A histidine on a helix, able both to form hydrogen bonds and to lend its flat ring to packing, marks this site on a UDP-3-O-[3-hydroxymyristoyl] glucosamine N-acyltransferase non-repeat region domain-containing protein from a Chitinophagaceae bacterium.

Target sequence: MKFDKPVPLTEIAALINAELIGNTTAMATGLNEIHKVEHGDLVFVDHPKYYDTCIRSAASFIIINKQTDFPEEKALLITPDPFEAYQTLVRHFRPFMPSMKMISETSSAGEGMPRANE

The binder is a nanobody of 123 residues, starting as: QVQLVESGGGLVQAGGSLRLSCAASGRTFSDLLIAWFRQAPGKEREFVAAVRPTDYTEYADSVKGRFTISRDNAKNTVFLQMNSLKPEDTAVYYCAAKVAVPVGVRYRVEEYWGQGTQVTVSS

Structure prediction before any mutation:
Amino acid sequence: MKFDKPVPLTEIAALINAELIGNTTAMATGLNEIHKVEHGDLVFVDHPKYYDTCIRSAASFIIINKQTDFPEEKALLITPDPFEAYQTLVRHFRPFMPSMKMISETSSAGEGMPRANE
Amino acid sequence: QVQLVESGGGLVQAGGSLRLSCAASGRTFSDLLIAWFRQAPGKEREFVAAVRPTDYTEYADSVKGRFTISRDNAKNTVFLQMNSLKPEDTAVYYCAAKVAVPVGVRYRVEEYWGQGTQVTVSS
């Protein structure tokens, strides 16, 4: 999932009630599953067995349930429930299904981008 | 420290409009995630609307199309324009803020609440 525009990590942290450490002035450009991650993406991990995989991935920012060592160019968002935090972000940033809003400058309707800016 | 002061509540007839204000002080306003909540008698506090530092807005389904949240960074104020008011909108309306603040080498989330303003919609 790619965001419409970059989002400050401090805003992400506030949305999911996470502590933030590392490259704290960076901006997230999306979130993805570990096998699809790109630079600028958030990923989550909640089991120590997979910490190294996520930290060594292309993901720039890791939503994690315990502090661990990580490269200084990355950041951790520390929260007790990384899966729920990730799902919260997905629901929040999920693109709305288009419902004819682009041709409806005379009417803004449906859950999504045109109605969100009224 | 952040202080939030609500204003603009009152009595209005059904179908009428009110504009609530939430003035913030004590920190850089542009960093705040600001939301409105409401609590009717005998009910739990419920989310109404939010505006993020990046100006994205979110609304509860029950108020979409009737309520508009906006922020004015020059005035350090968030507004809730409430149109087509119904008796079921009667509640105490609270302004709330969340912000990630630096604590040593990390950021932690702080949460602040105003004291509330009464909105009463008569039939």
């Amino acid at each position: 999932m790619k965001f419409d525009k970059p989002v400050p990590l401090t805003e992400i942290a506030a949305l999911i009630n996470a502590e933030l450490i590392g490259n704290t002035t960076a901006m997230a450009t999306g979130l993805n599953e570990i096998h699809k991650v790109e630079h600028g993406d958030l990923v989550f991990v909640d089991h120590p067995k997979y910490y190294d995989t996520c930290i060594r991935s292309a993901a720039s920012f890791i939503i994690i349930n315990k502090q661990t060592d990580f490269p200084e160019e990355k950041a951790l968002l520390i929260t007790p429930d990384p899966f729920e935090a990730y799902q919260t972000l997905v629901r929040h940033f999920r693109p709305f299904m288009p419902s004819m809003k682009m041709i409806s400058e005379t009417s803004s309707a449906g859950e999504g981008m045109p109605r969100a800016n009224e | 420290q952040v202080q939030l002061v609500e204003s603009g509540g009152g009595l209005v007839q059904a179908g009428g409009s009110l504009r609530l204000s939430c003035a913030a002080s004590g920190r850089t306003f542009s960093d705040l995630l600001i939301a409105w909540f409401r609590q009717a008698p005998g009910k739990e506090r419920e989310f109404v609307a939010a505006v993020r530092p990046t100006d994205y807005t979110e609304y509860a389904d029950s108020v979409k199309g009737r309520f508009t949240i906006s922020r004015d960074n020059a005035k350090n104020t968030v507004f809730l324009q409430m149109n087509s008011l119904k008796p079921e909108d009667t509640a105490v309306y609270y302004c709330a803020a969340k912000v990630a603040v630096p604590v040593g080498v990390r950021y932690r989330v702080e949460e602040y609440w105003g004291q509330g303003t009464q909105v009463t919609v008569s039939s």

Numbering runs sequentially along each chain, and residues belong to the binder unless marked as the target's. All structures and binding effects described here are computed by a structure prediction model, and none is measured in a laboratory.

## Candidate 1

In the CDR3 loop, Lys98 hydrogen-bonds to target Asn17 and the backbone of target Ala14, while Arg108 forms a salt bridge with target Glu19. What do Lys98Leu and Arg108Gln do together?

Prediction: The candidate ranks far worse than the start and has no reliable docked position. Losing both charged groups probably weakens those polar links, though neither replacement is tested alone.

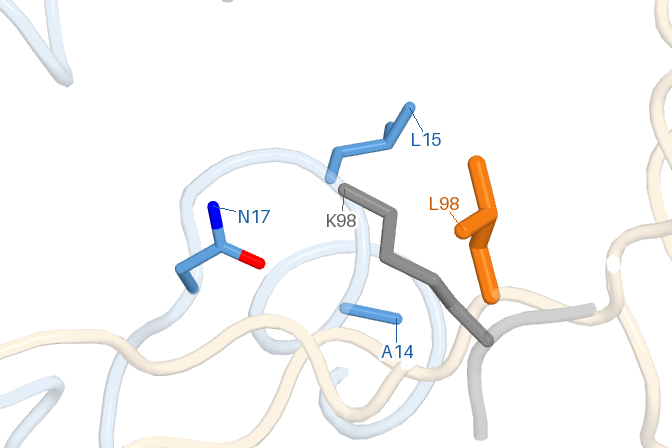
Lys98Leu overlaid on the earlier pose, with the old side chain gray, the new one orange and target Ala14, Leu15 and Asn17 blue. The close-ups each come from a single predicted structure, whose polar contacts are dashed; some don't hold up in repeat predictions, and the text doesn't count them.

## Candidate 2

In the CDR2 loop, Pro53 rests against target Glu11, and Tyr56 grazes target Asp4 and Phe93. How do Pro53Gly and Tyr56Asn fare?

Prediction: This is a much poorer predicted binder, with an uncertain placement. Glycine may loosen a loop that proline stiffens, and asparagine offers less surface than tyrosine.

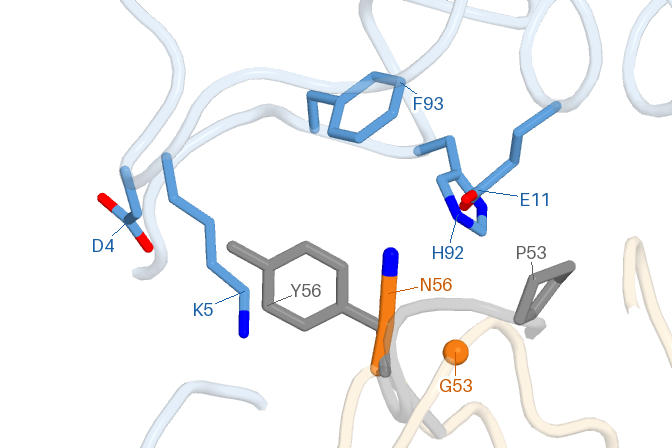
Pro53Gly and Tyr56Asn on the earlier pose, near target Asp4, Glu11 and Phe93.

## Candidate 3

Ala100 in CDR3 sits against target Thr10. What happens with Ala100Val?

Prediction: The replacement is predicted to be strongly deleterious, and no convincing complex forms. The space beside target Thr10 may be too tight for a branched side chain.

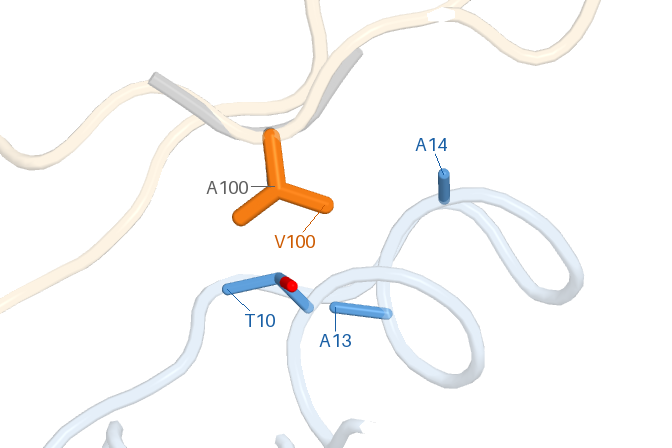
Ala100Val on the earlier pose, beside target Thr10, Ala13 and Ala14.

## Candidate 4

Arg52 in CDR2 lies against target Leu15 and His92 and hydrogen-bonds to the latter. Val105 in CDR3 brushes target Leu20 and Ile21. Where do Arg52Trp and Val105Ile leave the design?

Prediction: It ranks worse, and its docking is uncertain. The broad tryptophan ring may fit poorly, although isoleucine could also contribute.

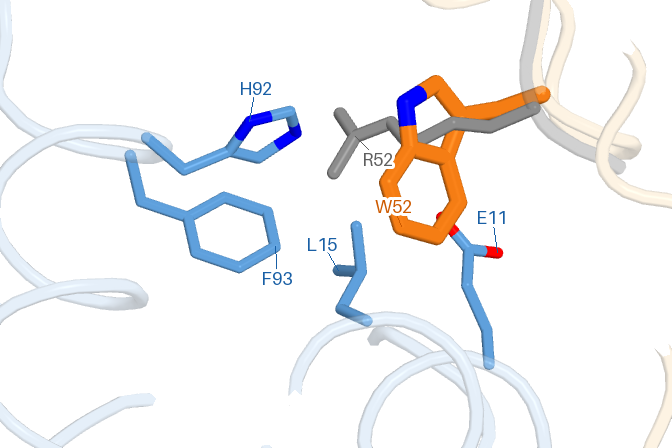
Arg52Trp on the earlier pose, among target Leu15, His92 and Phe93.

## Candidate 5

Arg106 in CDR3 forms a salt bridge with target Glu19, leans on target Ile21 and hydrogen-bonds to target Gln67. Thr57 in CDR2 has no lasting contact. What follows from Thr57Ile with Arg106Tyr?

Prediction: A far poorer predicted binder results, without a settled position. The likelier cause is tyrosine, which cannot supply arginine's positive charge.

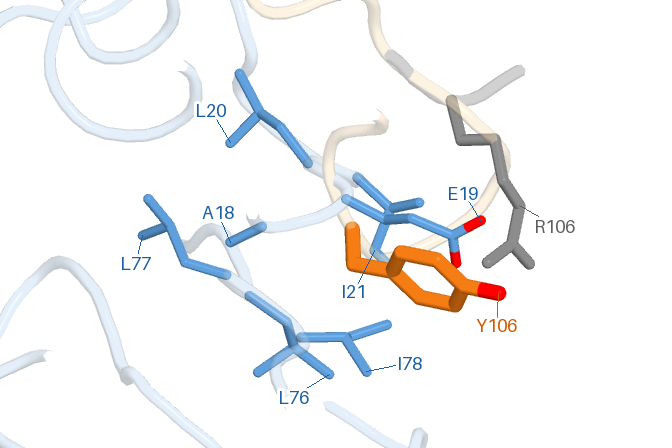
Arg106Tyr on the earlier pose, near target Glu19, Leu20 and Ile21.

## Candidate 6

Tyr59 in CDR2 makes no consistent contact with the target. Does Tyr59Ser matter?

Prediction: The replacement is predicted to be about neutral. Serine does not engage the target either, which probably explains the result. The start remains the best design so far.

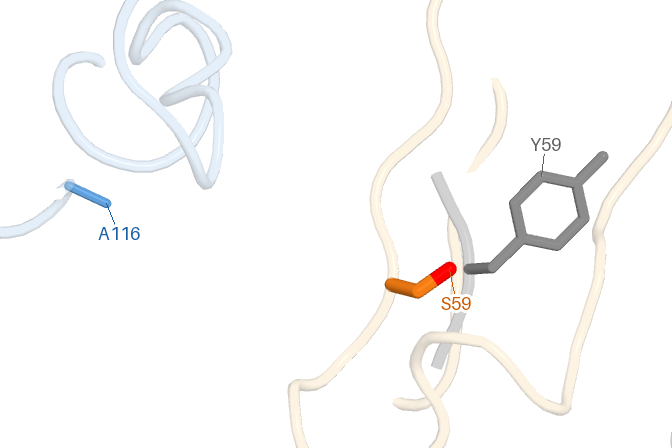
Tyr59Ser with target Ala116.

## Candidate 7

Tyr107 in CDR3 nestles against target Thr10, Leu20 and Thr24, and shares a backbone-to-backbone hydrogen bond with that leucine. Tyr56 skims target Asp4 and Phe93. How do Tyr56His and Tyr107Phe rank?

Prediction: The pair ranks far worse, leaving no dependable view of its contacts. Both positions stay aromatic, so the Tyr107 hydroxyl or the size and polarity of ring 56 may matter.

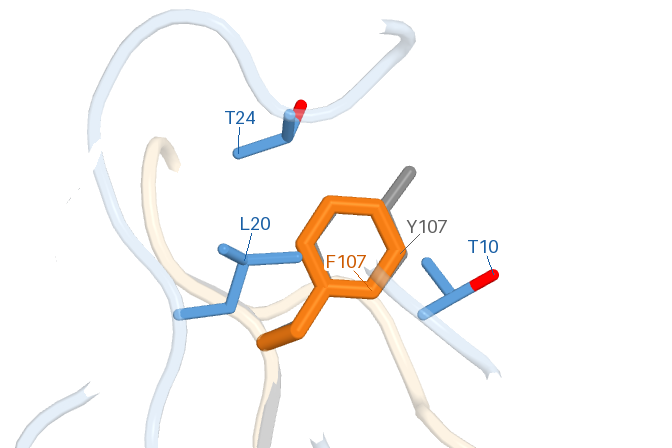
Tyr107Phe on the earlier pose, against target Thr10, Leu20 and Thr24.

## Candidate 8

Arg52 touches target Leu15 and hydrogen-bonds to target His92. What does Arg52Ile do?

Prediction: It gives a far better predicted binder and becomes the best design so far. Ile52 gives up the hydrogen bond but contacts target Leu15, His92 and Phe93, suggesting that this largely nonpolar patch suits a compact hydrophobic side chain. Elsewhere, Leu33 reaches target Ala14, and Thr54 gains packing and a backbone hydrogen bond with target Lys5.

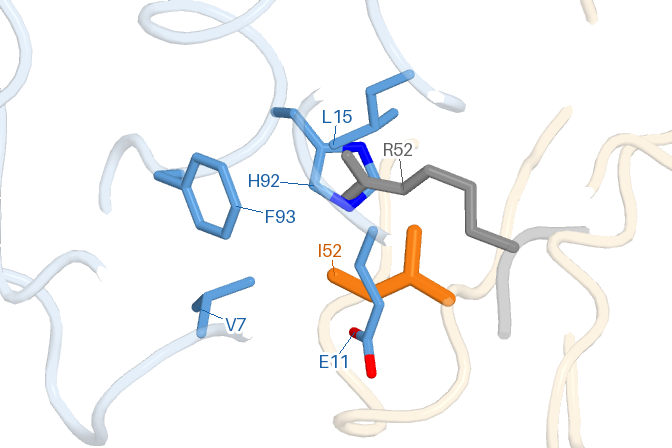
Arg52Ile among target Leu15, His92 and Phe93.

## Candidate 9

Glu58 in CDR2 now forms a salt bridge with target Arg91 and a hydrogen bond with target His92. Val109 in CDR3 meets target Ala14 and Asn17. What comes of Glu58Gln plus Val109Phe?

Prediction: The candidate ranks far worse than the best design so far. Gln58 keeps target His92 but leaves target Arg91, while Phe109 touches only target Asn17. Leu33 also loses target Ala14, so the bulky phenylalanine may be prying the surfaces apart, though its effect is not isolated.

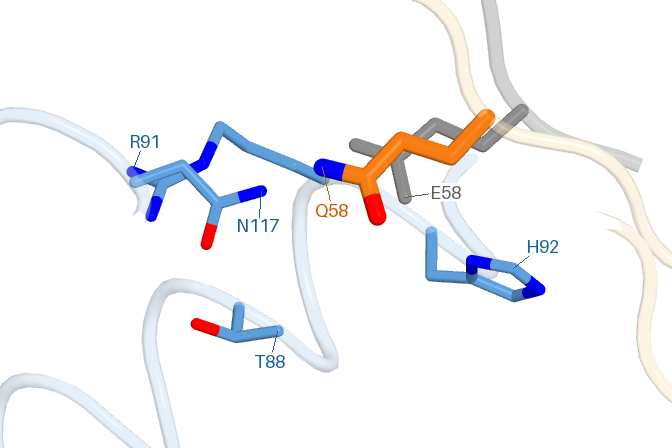
Glu58Gln near target Arg91 and His92.

## Candidate 10

Lys98 lies on target Ala14 and hydrogen-bonds to target Asn17, while Arg108 pairs with target Glu19. How does the design respond to Lys98Glu and Arg108Gly?

Prediction: Together they are predicted to be highly deleterious, and the nanobody cannot be placed reliably. Glutamate cannot donate lysine's hydrogen bond and glycine cannot form the salt bridge, so either could be responsible.

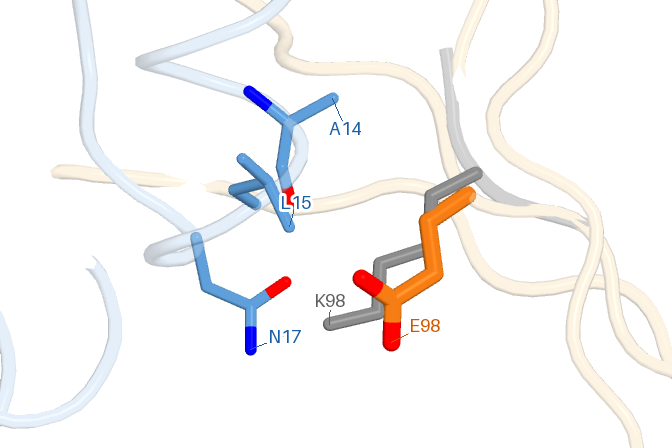
Lys98Glu on the earlier pose, beside target Ala14, Leu15 and Asn17.

## Candidate 11

Ile52 covers target Leu15, His92 and Phe93, and Thr54 in the same loop hydrogen-bonds to target Lys5 and Glu11. What about Ile52Met with Thr54Tyr?

Prediction: This is a much poorer predicted binder, with no trustworthy interface. Tyrosine may crowd threonine's hydrogen-bonding site, or flexible methionine may fit less snugly than isoleucine.

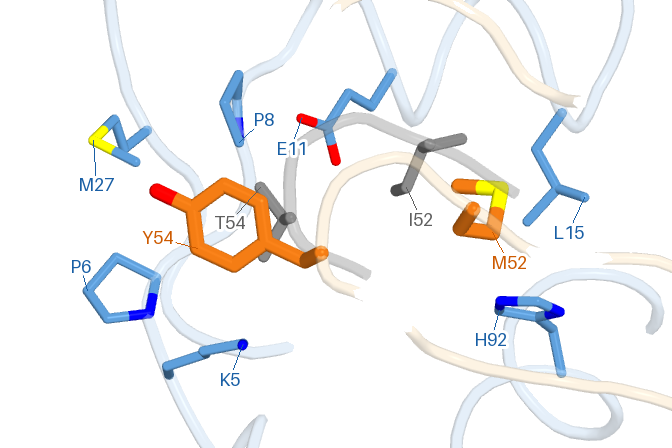
Ile52Met and Thr54Tyr with target Lys5, Glu11, Leu15 and His92.

## Candidate 12

Asp55 in CDR2 just reaches target Lys5, whereas Arg106 engages target Glu19, Ile21 and Gln67. What is the effect of Asp55Tyr and Arg106Trp?

Prediction: The design ranks far worse and finds no clear docking position. As in candidate 5, an aromatic ring removes the salt bridge at 106, a plausible cause, although both candidates carry a second replacement.

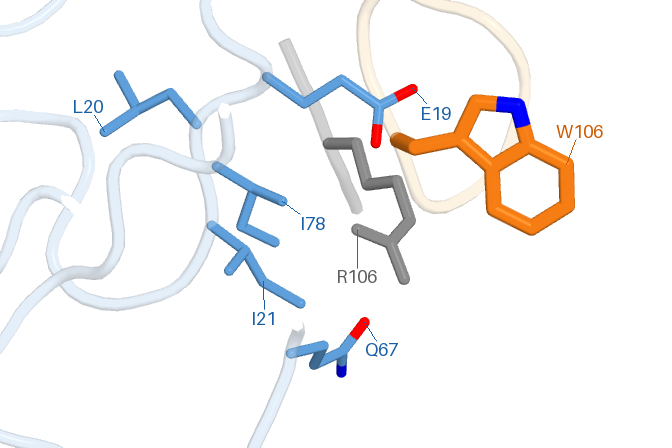
Arg106Trp on the earlier pose, near target Glu19, Ile21 and Gln67.

## Candidate 13

In the best design so far, Tyr56 hydrogen-bonds to the backbone of target Asp4 and Lys5 and rests on target Lys5, Val7 and Phe93. Glu58 pairs with target Arg91 and hydrogen-bonds to target His92. How do Tyr56Phe and Glu58Arg compare?

Prediction: The pair is predicted to be beneficial, and both are carried forward. Phe56 lies against target Asp4, Lys5, Val7 and Phe93 and makes a backbone hydrogen bond to target His92. Arg58 still packs against target Arg91 and His92, without glutamate's polar bonds. Packing may matter more than charge pairing here, but the contacts do not fully explain the gain.

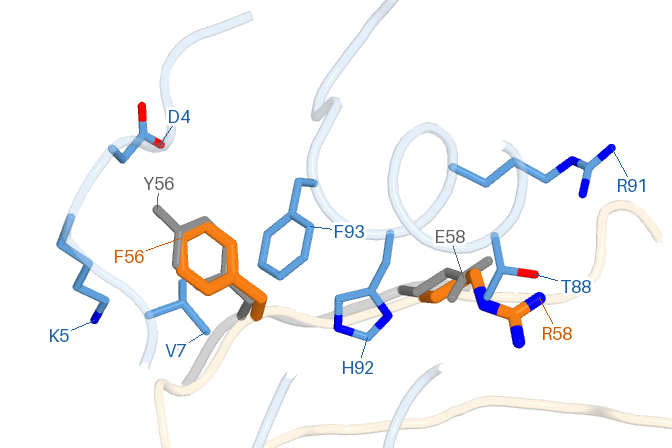
Tyr56Phe and Glu58Arg with target Asp4, Lys5, Val7, Arg91, His92 and Phe93.

## Candidate 14

The ring of Tyr107 sits among target Thr10, Leu20 and Thr24. What does Tyr107Arg bring?

Prediction: It makes a far poorer predicted binder whose placement is unresolved. A flexible, charged chain probably cannot reproduce tyrosine's fit.

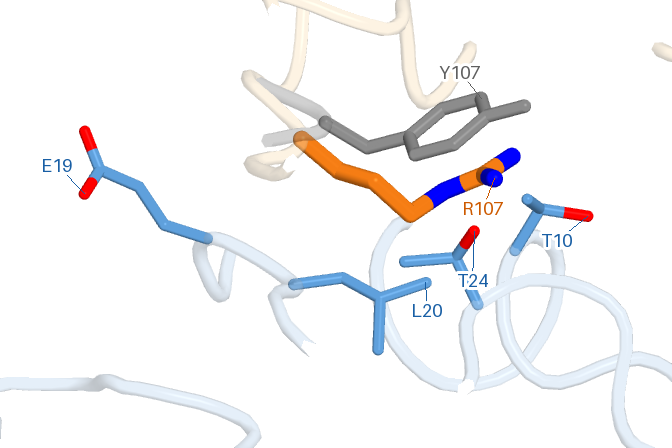
Tyr107Arg on the earlier pose, near target Thr10, Glu19, Leu20 and Thr24.

## Candidate 15

Phe56 spans target Asp4, Lys5, Val7 and Phe93, and Thr57 lightly touches target His92. What happens with Phe56Met and Thr57Gln?

Prediction: The combination ranks much worse. Met56 retains only target Phe93, and Gln57 has no regular partner. A broad ring seems better able to bridge the target's N-terminal loop and this helix.

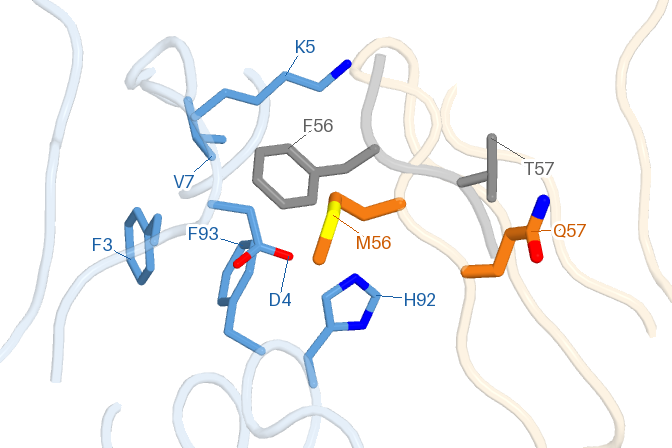
Phe56Met and Thr57Gln near target Asp4, Lys5, Val7, His92 and Phe93.

## Candidate 16

Ala50 in CDR2 makes glancing contact with target His92, as Val105 does with target Leu20 and Ile21. How do Ala50Asn and Val105Thr fare?

Prediction: The candidate ranks better and becomes the best design so far. Asn50 hydrogen-bonds to target His92, Phe56 loses its backbone bond to that residue, and Thr105 has no persistent contact. The new bond may account for the gain, but a more polar residue at 105 could also help.

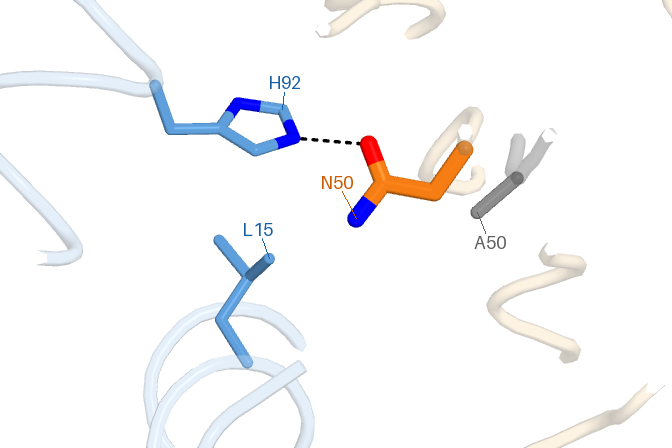
Ala50Asn beside target Leu15 and His92.

## Candidate 17

Phe56 still covers target Asp4, Lys5, Val7 and Phe93, and Arg108 keeps its salt bridge to target Glu19. What results from Phe56Gly with Arg108Asn?

Prediction: The replacements are predicted to be severely deleterious, and no credible complex emerges. Removing the ring and the charge probably weakens the hold of both loops.

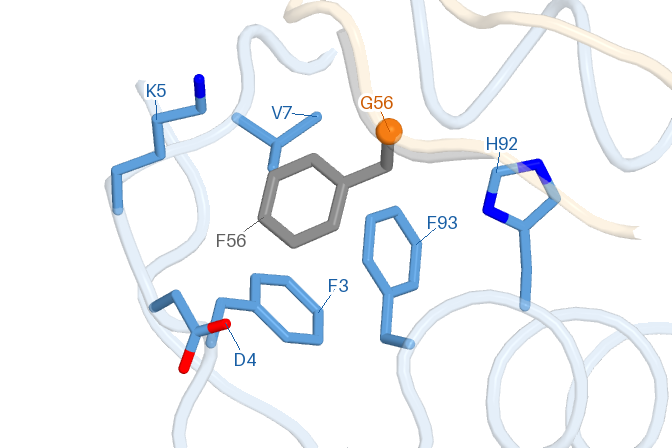
Phe56Gly on the earlier pose, near target Asp4, Lys5, Val7 and Phe93.

## What the target wants

Candidate 16 is the best design overall and a far better predicted binder than the start, with a confidently modelled interface. It carries Ala50Asn, Arg52Ile, Tyr56Phe, Glu58Arg and Val105Thr.

Final sequence: QVQLVESGGGLVQAGGSLRLSCAASGRTFSDLLIAWFRQAPGKEREFVANVIPTDFTRYADSVKGRFTISRDNAKNTVFLQMNSLKPEDTAVYYCAAKVAVPVGTRYRVEEYWGQGTQVTVSS

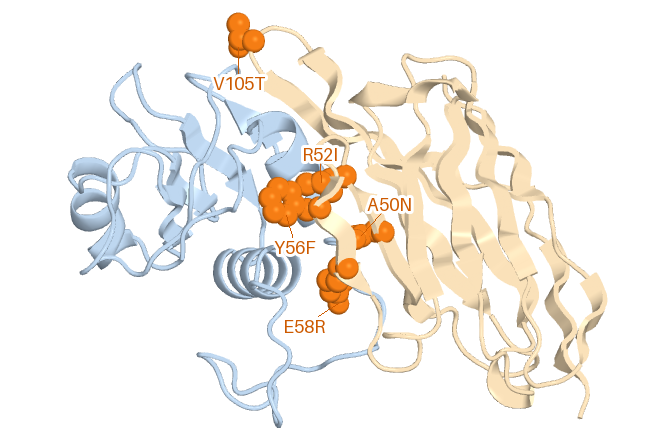
The final complex, with the target pale blue, the binder pale orange and side chains that differ from the start as orange spheres.

In CDR2, the predictions favor a compact hydrophobic side chain at 52 against target Leu15, His92 and Phe93, and Arg52Ile is the only gain traced to a single replacement. They also favor a phenyl ring at 56 reaching target Val7 and Phe93, and possibly a hydrogen-bonding asparagine at 50, with Pro53 and Thr54 kept beside target Glu11. Position 58 need not be acidic, since arginine is accommodated despite the like charge of target Arg91.

In CDR3, the predictions favor the original contacts: Lys98 donating hydrogen bonds to target Ala14 and Asn17, small Ala100 against target Thr10, Tyr107 on target Leu20, modestly sized Val109 on target Ala14, and arginines at 106 and 108 around target Glu19.

Single replacements argue against valine at 100 and arginine at 107. Paired replacements argue, less directly, against large rings at 52, 54 or 109, removing the ring at 56, and giving up the positive charges at 98, 106 and 108.